The starting design is a nanobody (VHH) directed at a bacterial GIY-YIG domain-containing protein. All structures here are models, and the effects on binding are estimates that no experiment has tested.

Target sequence: MAYTVYVLKDELKNTYTGYTSDLERRIWEHNNKITRSTRKGKNWKVVYTKEFEIKSEALKYEQFLKSGKGRELLKSWGVV

Starting design: QVQLQESGGGTVQPGGSLKLSCSAAPEPSSFIRAMGWFRQAPGQEREFVAGIKWKDGSTYYADSVKGRFTISRDNAMNAVYLQMNSVKAEDTAVYYCAALIVLPGIRRPIIEAYWGQGTQVTVSS

Residues are numbered sequentially along each chain, not by an antibody scheme. The nanobody covers the target helix bearing Glu24, Arg25 and Trp28. Its Arg33 and Lys53 form salt bridges with Glu24, while its Ala34, Phe38, Phe48, Tyr60, Ala98 and Leu100 surround Trp28. CDR3 runs along the target strand from Lys45 to Tyr48 and reaches target Trp77.

Every substitution is in the nanobody, and each mutant is compared with the parent, the best design up to that point.

## Mutant 1

Tyr60 to Asn alters a CDR2 residue lying against target Arg25 and Trp28, and Ala113 to Trp a CDR3 residue touching target Asn31. Predicted affinity decreases sharply, and no reliable pose emerges. Lost aromatic packing or crowding by the large indole could be responsible.

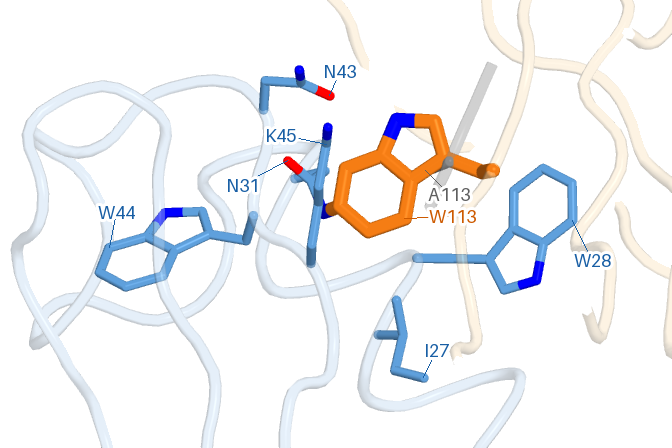
Ala113 to Trp near target Trp28, Asn31 and Lys45, with the old side chain gray, the new one orange and target residues blue. The close-ups each come from a single predicted structure, whose polar contacts are dashed; the description keeps to bonds found in a majority of the models.

## Mutant 2

Gly51 in CDR2, which grazes target Trp28, changes to Gln. Arg107 in CDR3, which rests on target Trp77 and hydrogen-bonds to its backbone, changes to Asn. Predicted binding is stronger, making this the parent. Asn107 keeps the hydrogen bond, and Gln51 contacts target Arg25. Nanobody Tyr60 leaves Trp28 and hydrogen-bonds to Arg25, while nanobody Arg46 adds a bond to target Asn32. These added polar contacts may explain the gain.

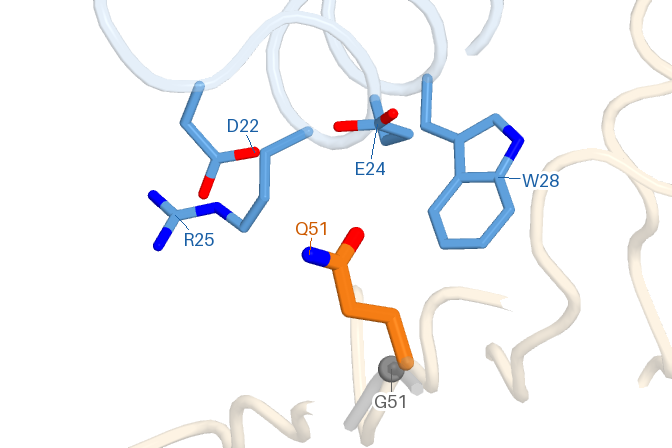
Gly51 to Gln beside target Arg25 and Trp28.

## Mutant 3

This mutant combines Tyr60 to Leu, Ala98 to Arg and Ile110 to Val. The original residues bond to target Arg25, skim Trp28 and contact Val47, respectively. It is predicted to bind far worse and has no dependable pose. A long, charged arginine may fit poorly beside Trp28, though its effect is not isolated.

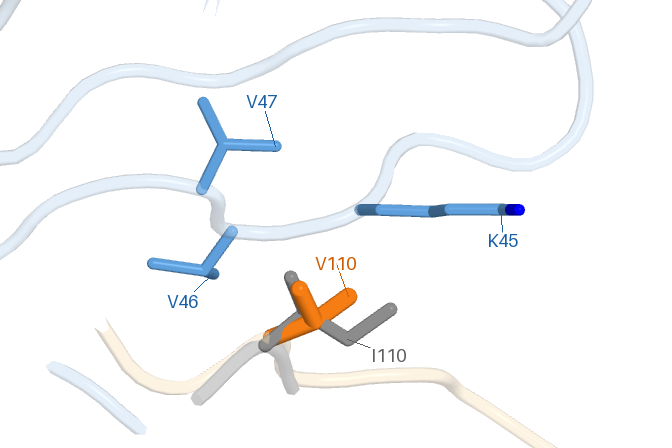
Ile110 to Val near target Val47, overlaid on the parent's pose.

## Mutant 4

Pro28 to Glu changes a CDR1 residue with no steady contact, and Gln51 to Gly removes a side chain touching target Arg25. The pair is expected to hurt. Glu28 also makes no lasting contact, and Tyr60 loses its bond to Arg25, suggesting that Gln51 helps position the tyrosine.

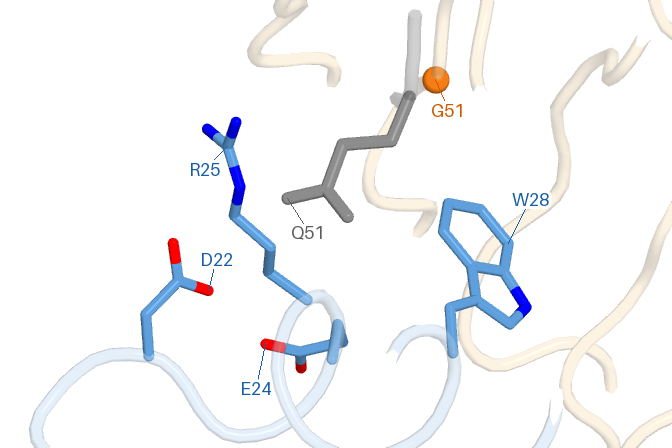
Gln51 to Gly near target Arg25 and Trp28.

## Mutant 5

Ala34 to Asn and Lys53 to Leu both affect residues touching target Glu24, with the lysine forming salt bridges to it and to Asp22. Predicted affinity decreases steeply, leaving the pose uncertain. Leucine cannot complement this acidic patch, and asparagine may crowd it.

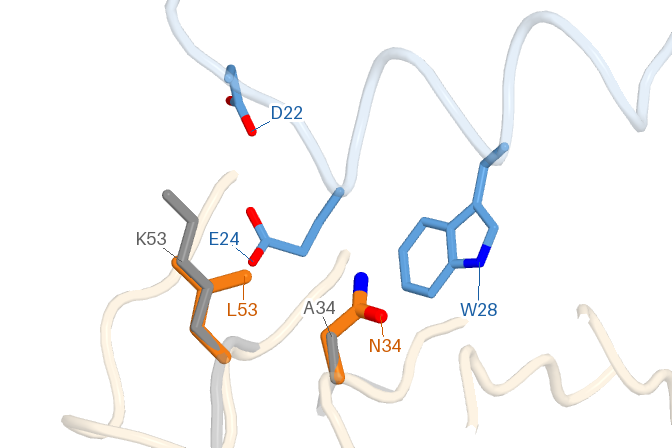
Lys53 to Leu and Ala34 to Asn near target Asp22, Glu24 and Trp28, overlaid on the parent's pose.

## Mutant 6

In CDR3, Asn107 to Lys replaces the partner of the target's Trp77 backbone, and Arg108 to Ser shortens a residue lying on target Tyr48 and Val79. Together they are predicted to boost binding, and both are carried forward. Lys107 lies against Tyr48 and Trp77, while Ser108 keeps the Tyr48 contact and hydrogen-bonds to the backbone of target Thr49. Lysine's long aliphatic stem plausibly suits the aromatic rings, and serine's hydroxyl the strand.

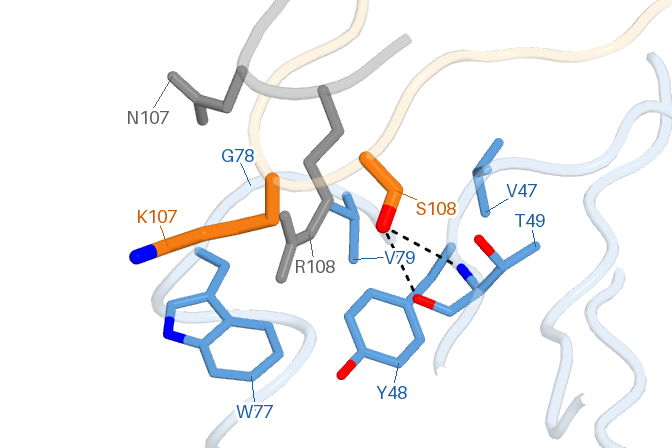
Arg108 to Ser and Asn107 to Lys beside target Tyr48, Thr49 and Trp77.

## Mutant 7

Tyr60 to Phe removes the hydroxyl bonded to target Arg25, and Ile106 to Thr alters a residue that brushes target Trp77, Gly78 and Val79. Predicted binding is essentially unchanged, so the parent stays. Phe60 still contacts Arg25, and Thr106 hydrogen-bonds to the Trp77 backbone. Either the hydroxyl matters little or the new bond offsets its loss.

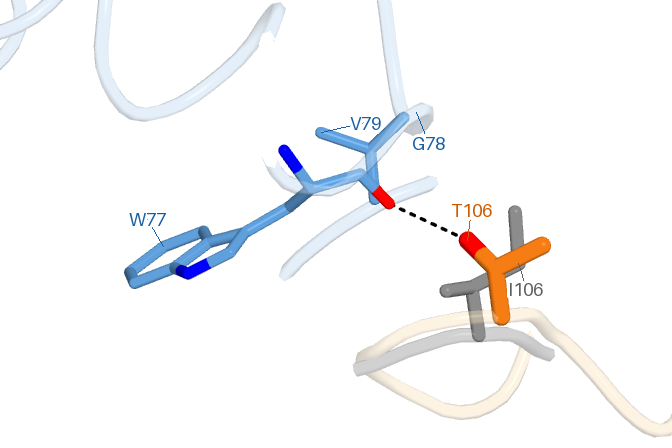
Ile106 to Thr beside target Trp77, Gly78 and Val79.

## Mutant 8

Arg33 to Asn and Lys53 to Gly replace both salt-bridge partners of target Glu24. Predicted binding is much weaker, and the model finds no credible pose. The acidic side chain probably needs a positive charge nearby.

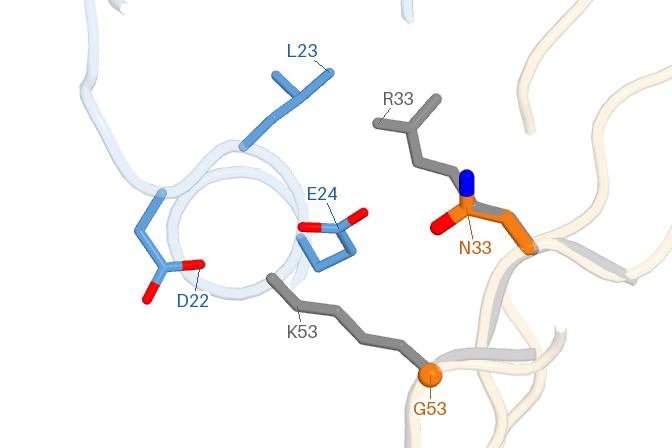
Arg33 to Asn and Lys53 to Gly near target Asp22 and Glu24, overlaid on the parent's pose.

## Mutant 9

Ala99, in slight contact with target Trp28, changes to Pro. Leu100, which lies against target Glu24, Ile27 and Trp28, changes to Ile. The pair is expected to hurt severely. The nanobody adopts a different pose in which neither residue holds a contact. Proline and a beta-branched neighbor may distort the base of CDR3.

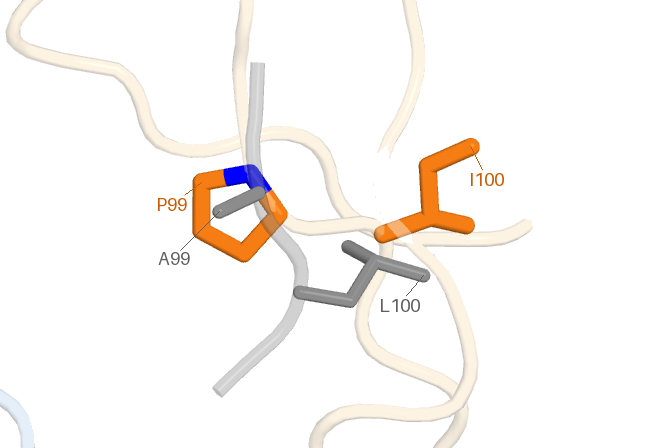
Leu100 to Ile and Ala99 to Pro, with the parent overlaid on the mutant's pose and no target residue near enough to draw.

## Mutant 10

Gln51 to Gly removes a side chain now hydrogen-bonded to target Trp28, and Glu112 to Tyr replaces the salt-bridge partner of target Lys45. Predicted affinity decreases. Tyr112 touches Lys45 but cannot pair with its charge, Gly51 has no steady contact, and Tyr60 again loses its Arg25 bond. Any of these losses could contribute.

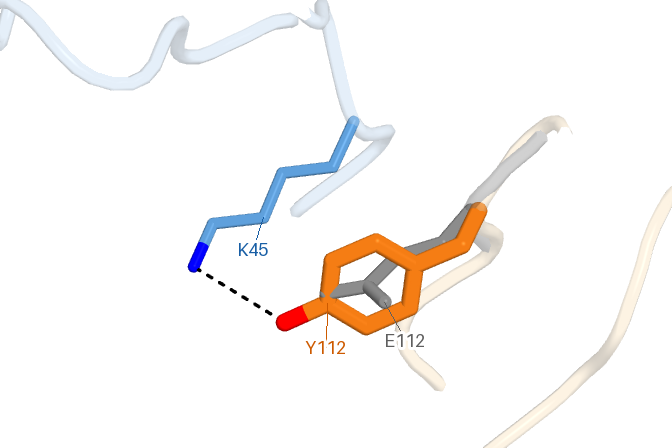
Glu112 to Tyr beside target Lys45.

## Mutant 11

Lys53 to Met neutralizes a partner of target Glu24. Ile111 to Leu reshapes a residue that contacts target Ile27 and Val46 and pairs with the Val46 backbone. The combination is predicted to diminish binding greatly. Leu111 keeps those contacts and adds target Leu23, whereas Met53 touches Glu24 without a salt bridge. The missing charge is the likelier cause, although Tyr60 also loses its Arg25 bond.

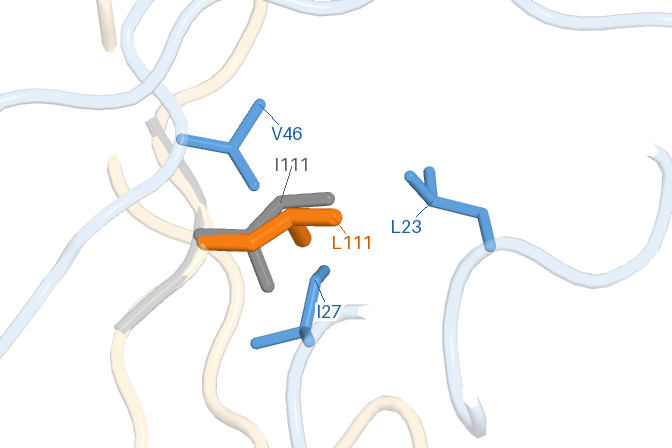
Ile111 to Leu among target Leu23, Ile27 and Val46.

## Mutant 12

Ala99 to Gly trims a residue at the edge of target Trp28, and Ile111 to Pro alters the one paired with target Val46. This mutant is predicted to bind much worse, with no trustworthy pose. Proline lacks the amide hydrogen used in strand pairing, and glycine may loosen the loop.

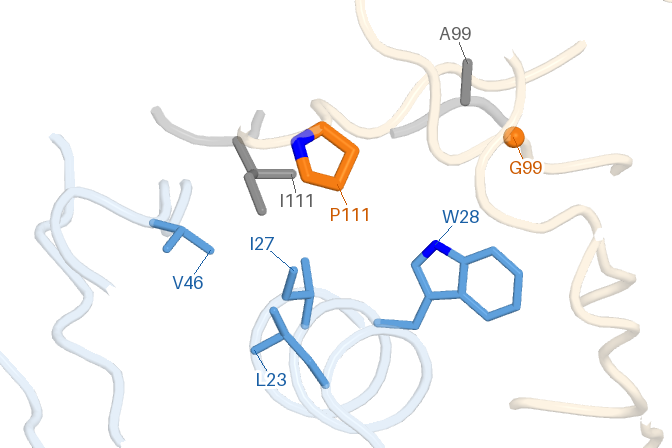
Ile111 to Pro and Ala99 to Gly near target Ile27, Trp28 and Val46.

## Mutant 13

The substitutions are Tyr60 to Asn, Ala99 to Leu and Lys107 to Gly. In the parent, these residues bond to target Arg25, graze Trp28, and lie on Tyr48 and Trp77, respectively. Predicted binding is weaker. Asn60 hydrogen-bonds to target Asp22 and the Leu99 backbone to Trp28, but Gly107 makes no stable contact and Ser108 loses its Thr49 bond. The lost packing apparently outweighs the new bonds.

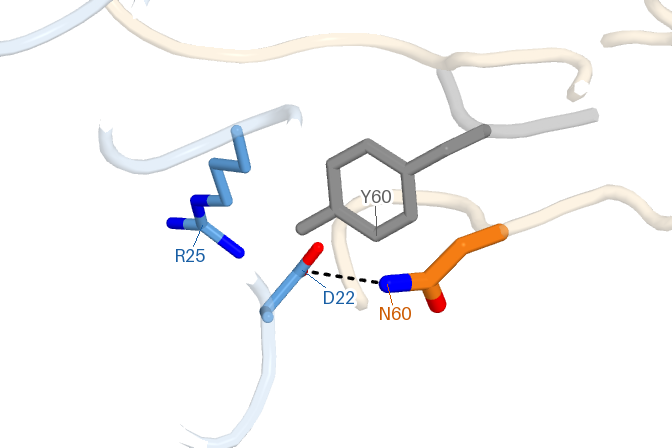
Tyr60 to Asn near target Asp22 and Arg25.

## Mutant 14

Ala98 to Tyr enlarges a residue against target Trp28, and Lys107 to Ile replaces one against target Tyr48 and Trp77. Predicted affinity decreases markedly. Ile107 retains both contacts, but Tyr98 hardly reaches Trp28, and nanobody Gln51 and Leu100 lose their hold on it. The bulky ring probably disturbs the pocket around Trp28.

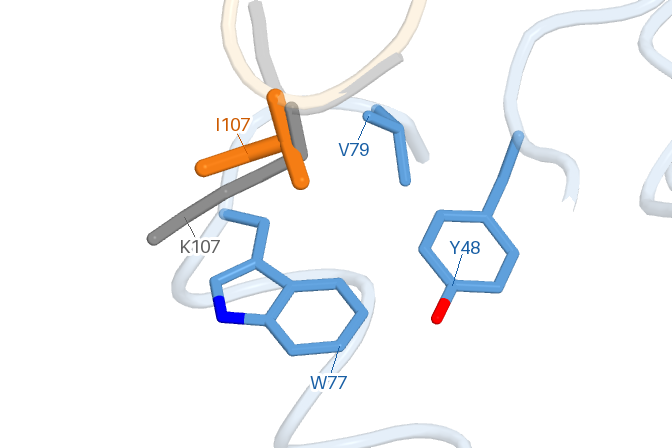
Lys107 to Ile beside target Tyr48, Trp77 and Val79.

## Mutant 15

Gln51 to Gly and Tyr60 to Phe remove hydrogen bonds to target Trp28 and Arg25, respectively, while Ala99 to Val enlarges a residue skimming Trp28. Predicted affinity increases, and this mutant becomes the parent. Phe60 and nanobody Phe48 now contact both Arg25 and Trp28, Ala34 also touches Trp28, and the Val99 backbone hydrogen-bonds to it.

Gly51 appeared in two mutants with weaker predicted binding, both retaining Tyr60. Here it may leave room for closer aromatic packing, with no tyrosine hydroxyl to satisfy. No substitution can be credited alone.

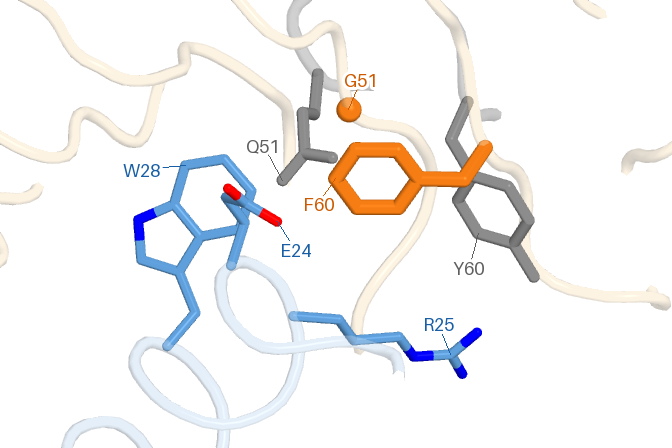
Tyr60 to Phe and Gln51 to Gly near target Arg25 and Trp28.

## Mutant 16

Ser108, which touches target Tyr48 and bonds to the Thr49 backbone, changes to Arg. Ala113, against target Asn31, changes to Ser. The pair is predicted to diminish binding. Ser113 gains a hydrogen bond to Asn31, but Arg108 keeps only the Tyr48 contact. Lys107 loses target Tyr48 and Val79, and Val99 its Trp28 bond, suggesting that CDR3 shifts.

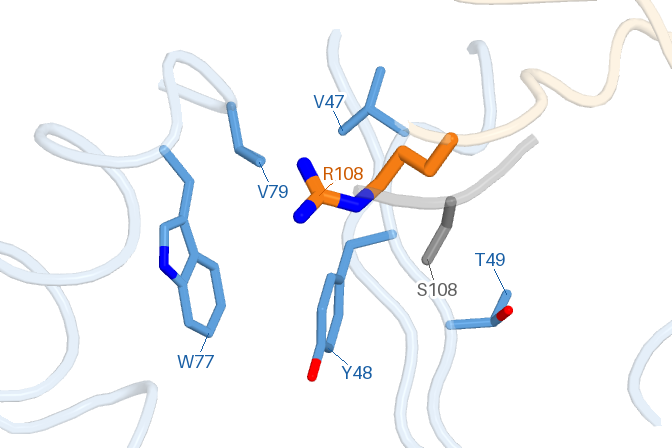
Ser108 to Arg near target Tyr48, Thr49 and Val79.

## Mutant 17

Phe60 to Asn removes the ring against target Arg25 and Trp28, and Ile110 to Thr puts a polar residue by target Lys45 and Val47. Predicted binding is far weaker. Asn60 bonds to target Asp22 instead, and Thr110 contacts only Lys45. Both positions give up nonpolar packing, which one hydrogen bond seems unable to replace.

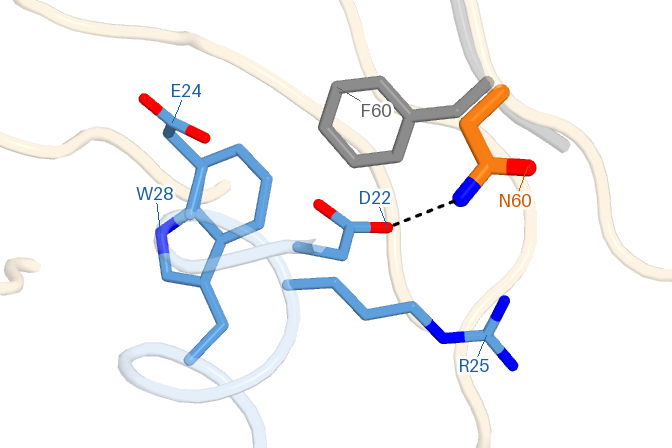
Phe60 to Asn near target Asp22, Arg25 and Trp28.

## What the predictions favor

The best design is mutant 15, which has a confidently modeled interface and is predicted to bind far better than the start. Its net substitutions are Tyr60 to Phe, Ala99 to Val, Arg107 to Lys and Arg108 to Ser.

Final design: QVQLQESGGGTVQPGGSLKLSCSAAPEPSSFIRAMGWFRQAPGQEREFVAGIKWKDGSTFYADSVKGRFTISRDNAMNAVYLQMNSVKAEDTAVYYCAVLIVLPGIKSPIIEAYWGQGTQVTVSS

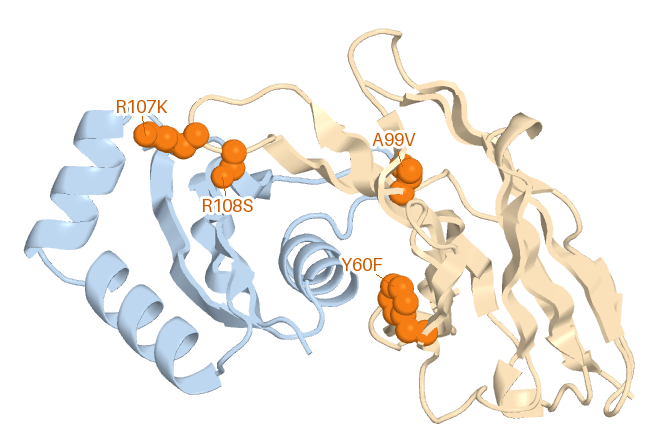
The final complex, with the target pale blue, the nanobody pale orange and side chains that differ from the start as orange spheres.

Because substitutions were always combined, individual preferences remain inferences. Around target Trp28, the predictions favor a close nonpolar pocket in the nanobody: phenylalanines at 38, 48 and 60, leucine at 100, a small residue at 98, and Val99 alongside Gly51. Target Glu24 calls for positive partners at nanobody positions 33 and 53.

Along the target strand, the favored CDR3 has hydrophobic residues at 110 and 111, backbone pairing from 111 to Val46, and Glu112 opposite Lys45. Lys107 suits target Tyr48 and Trp77, and Ser108 the Thr49 backbone. The predictions argue against neutralizing Lys53, losing the ring at 60, adding bulk at 98, or placing proline at 99 or 111.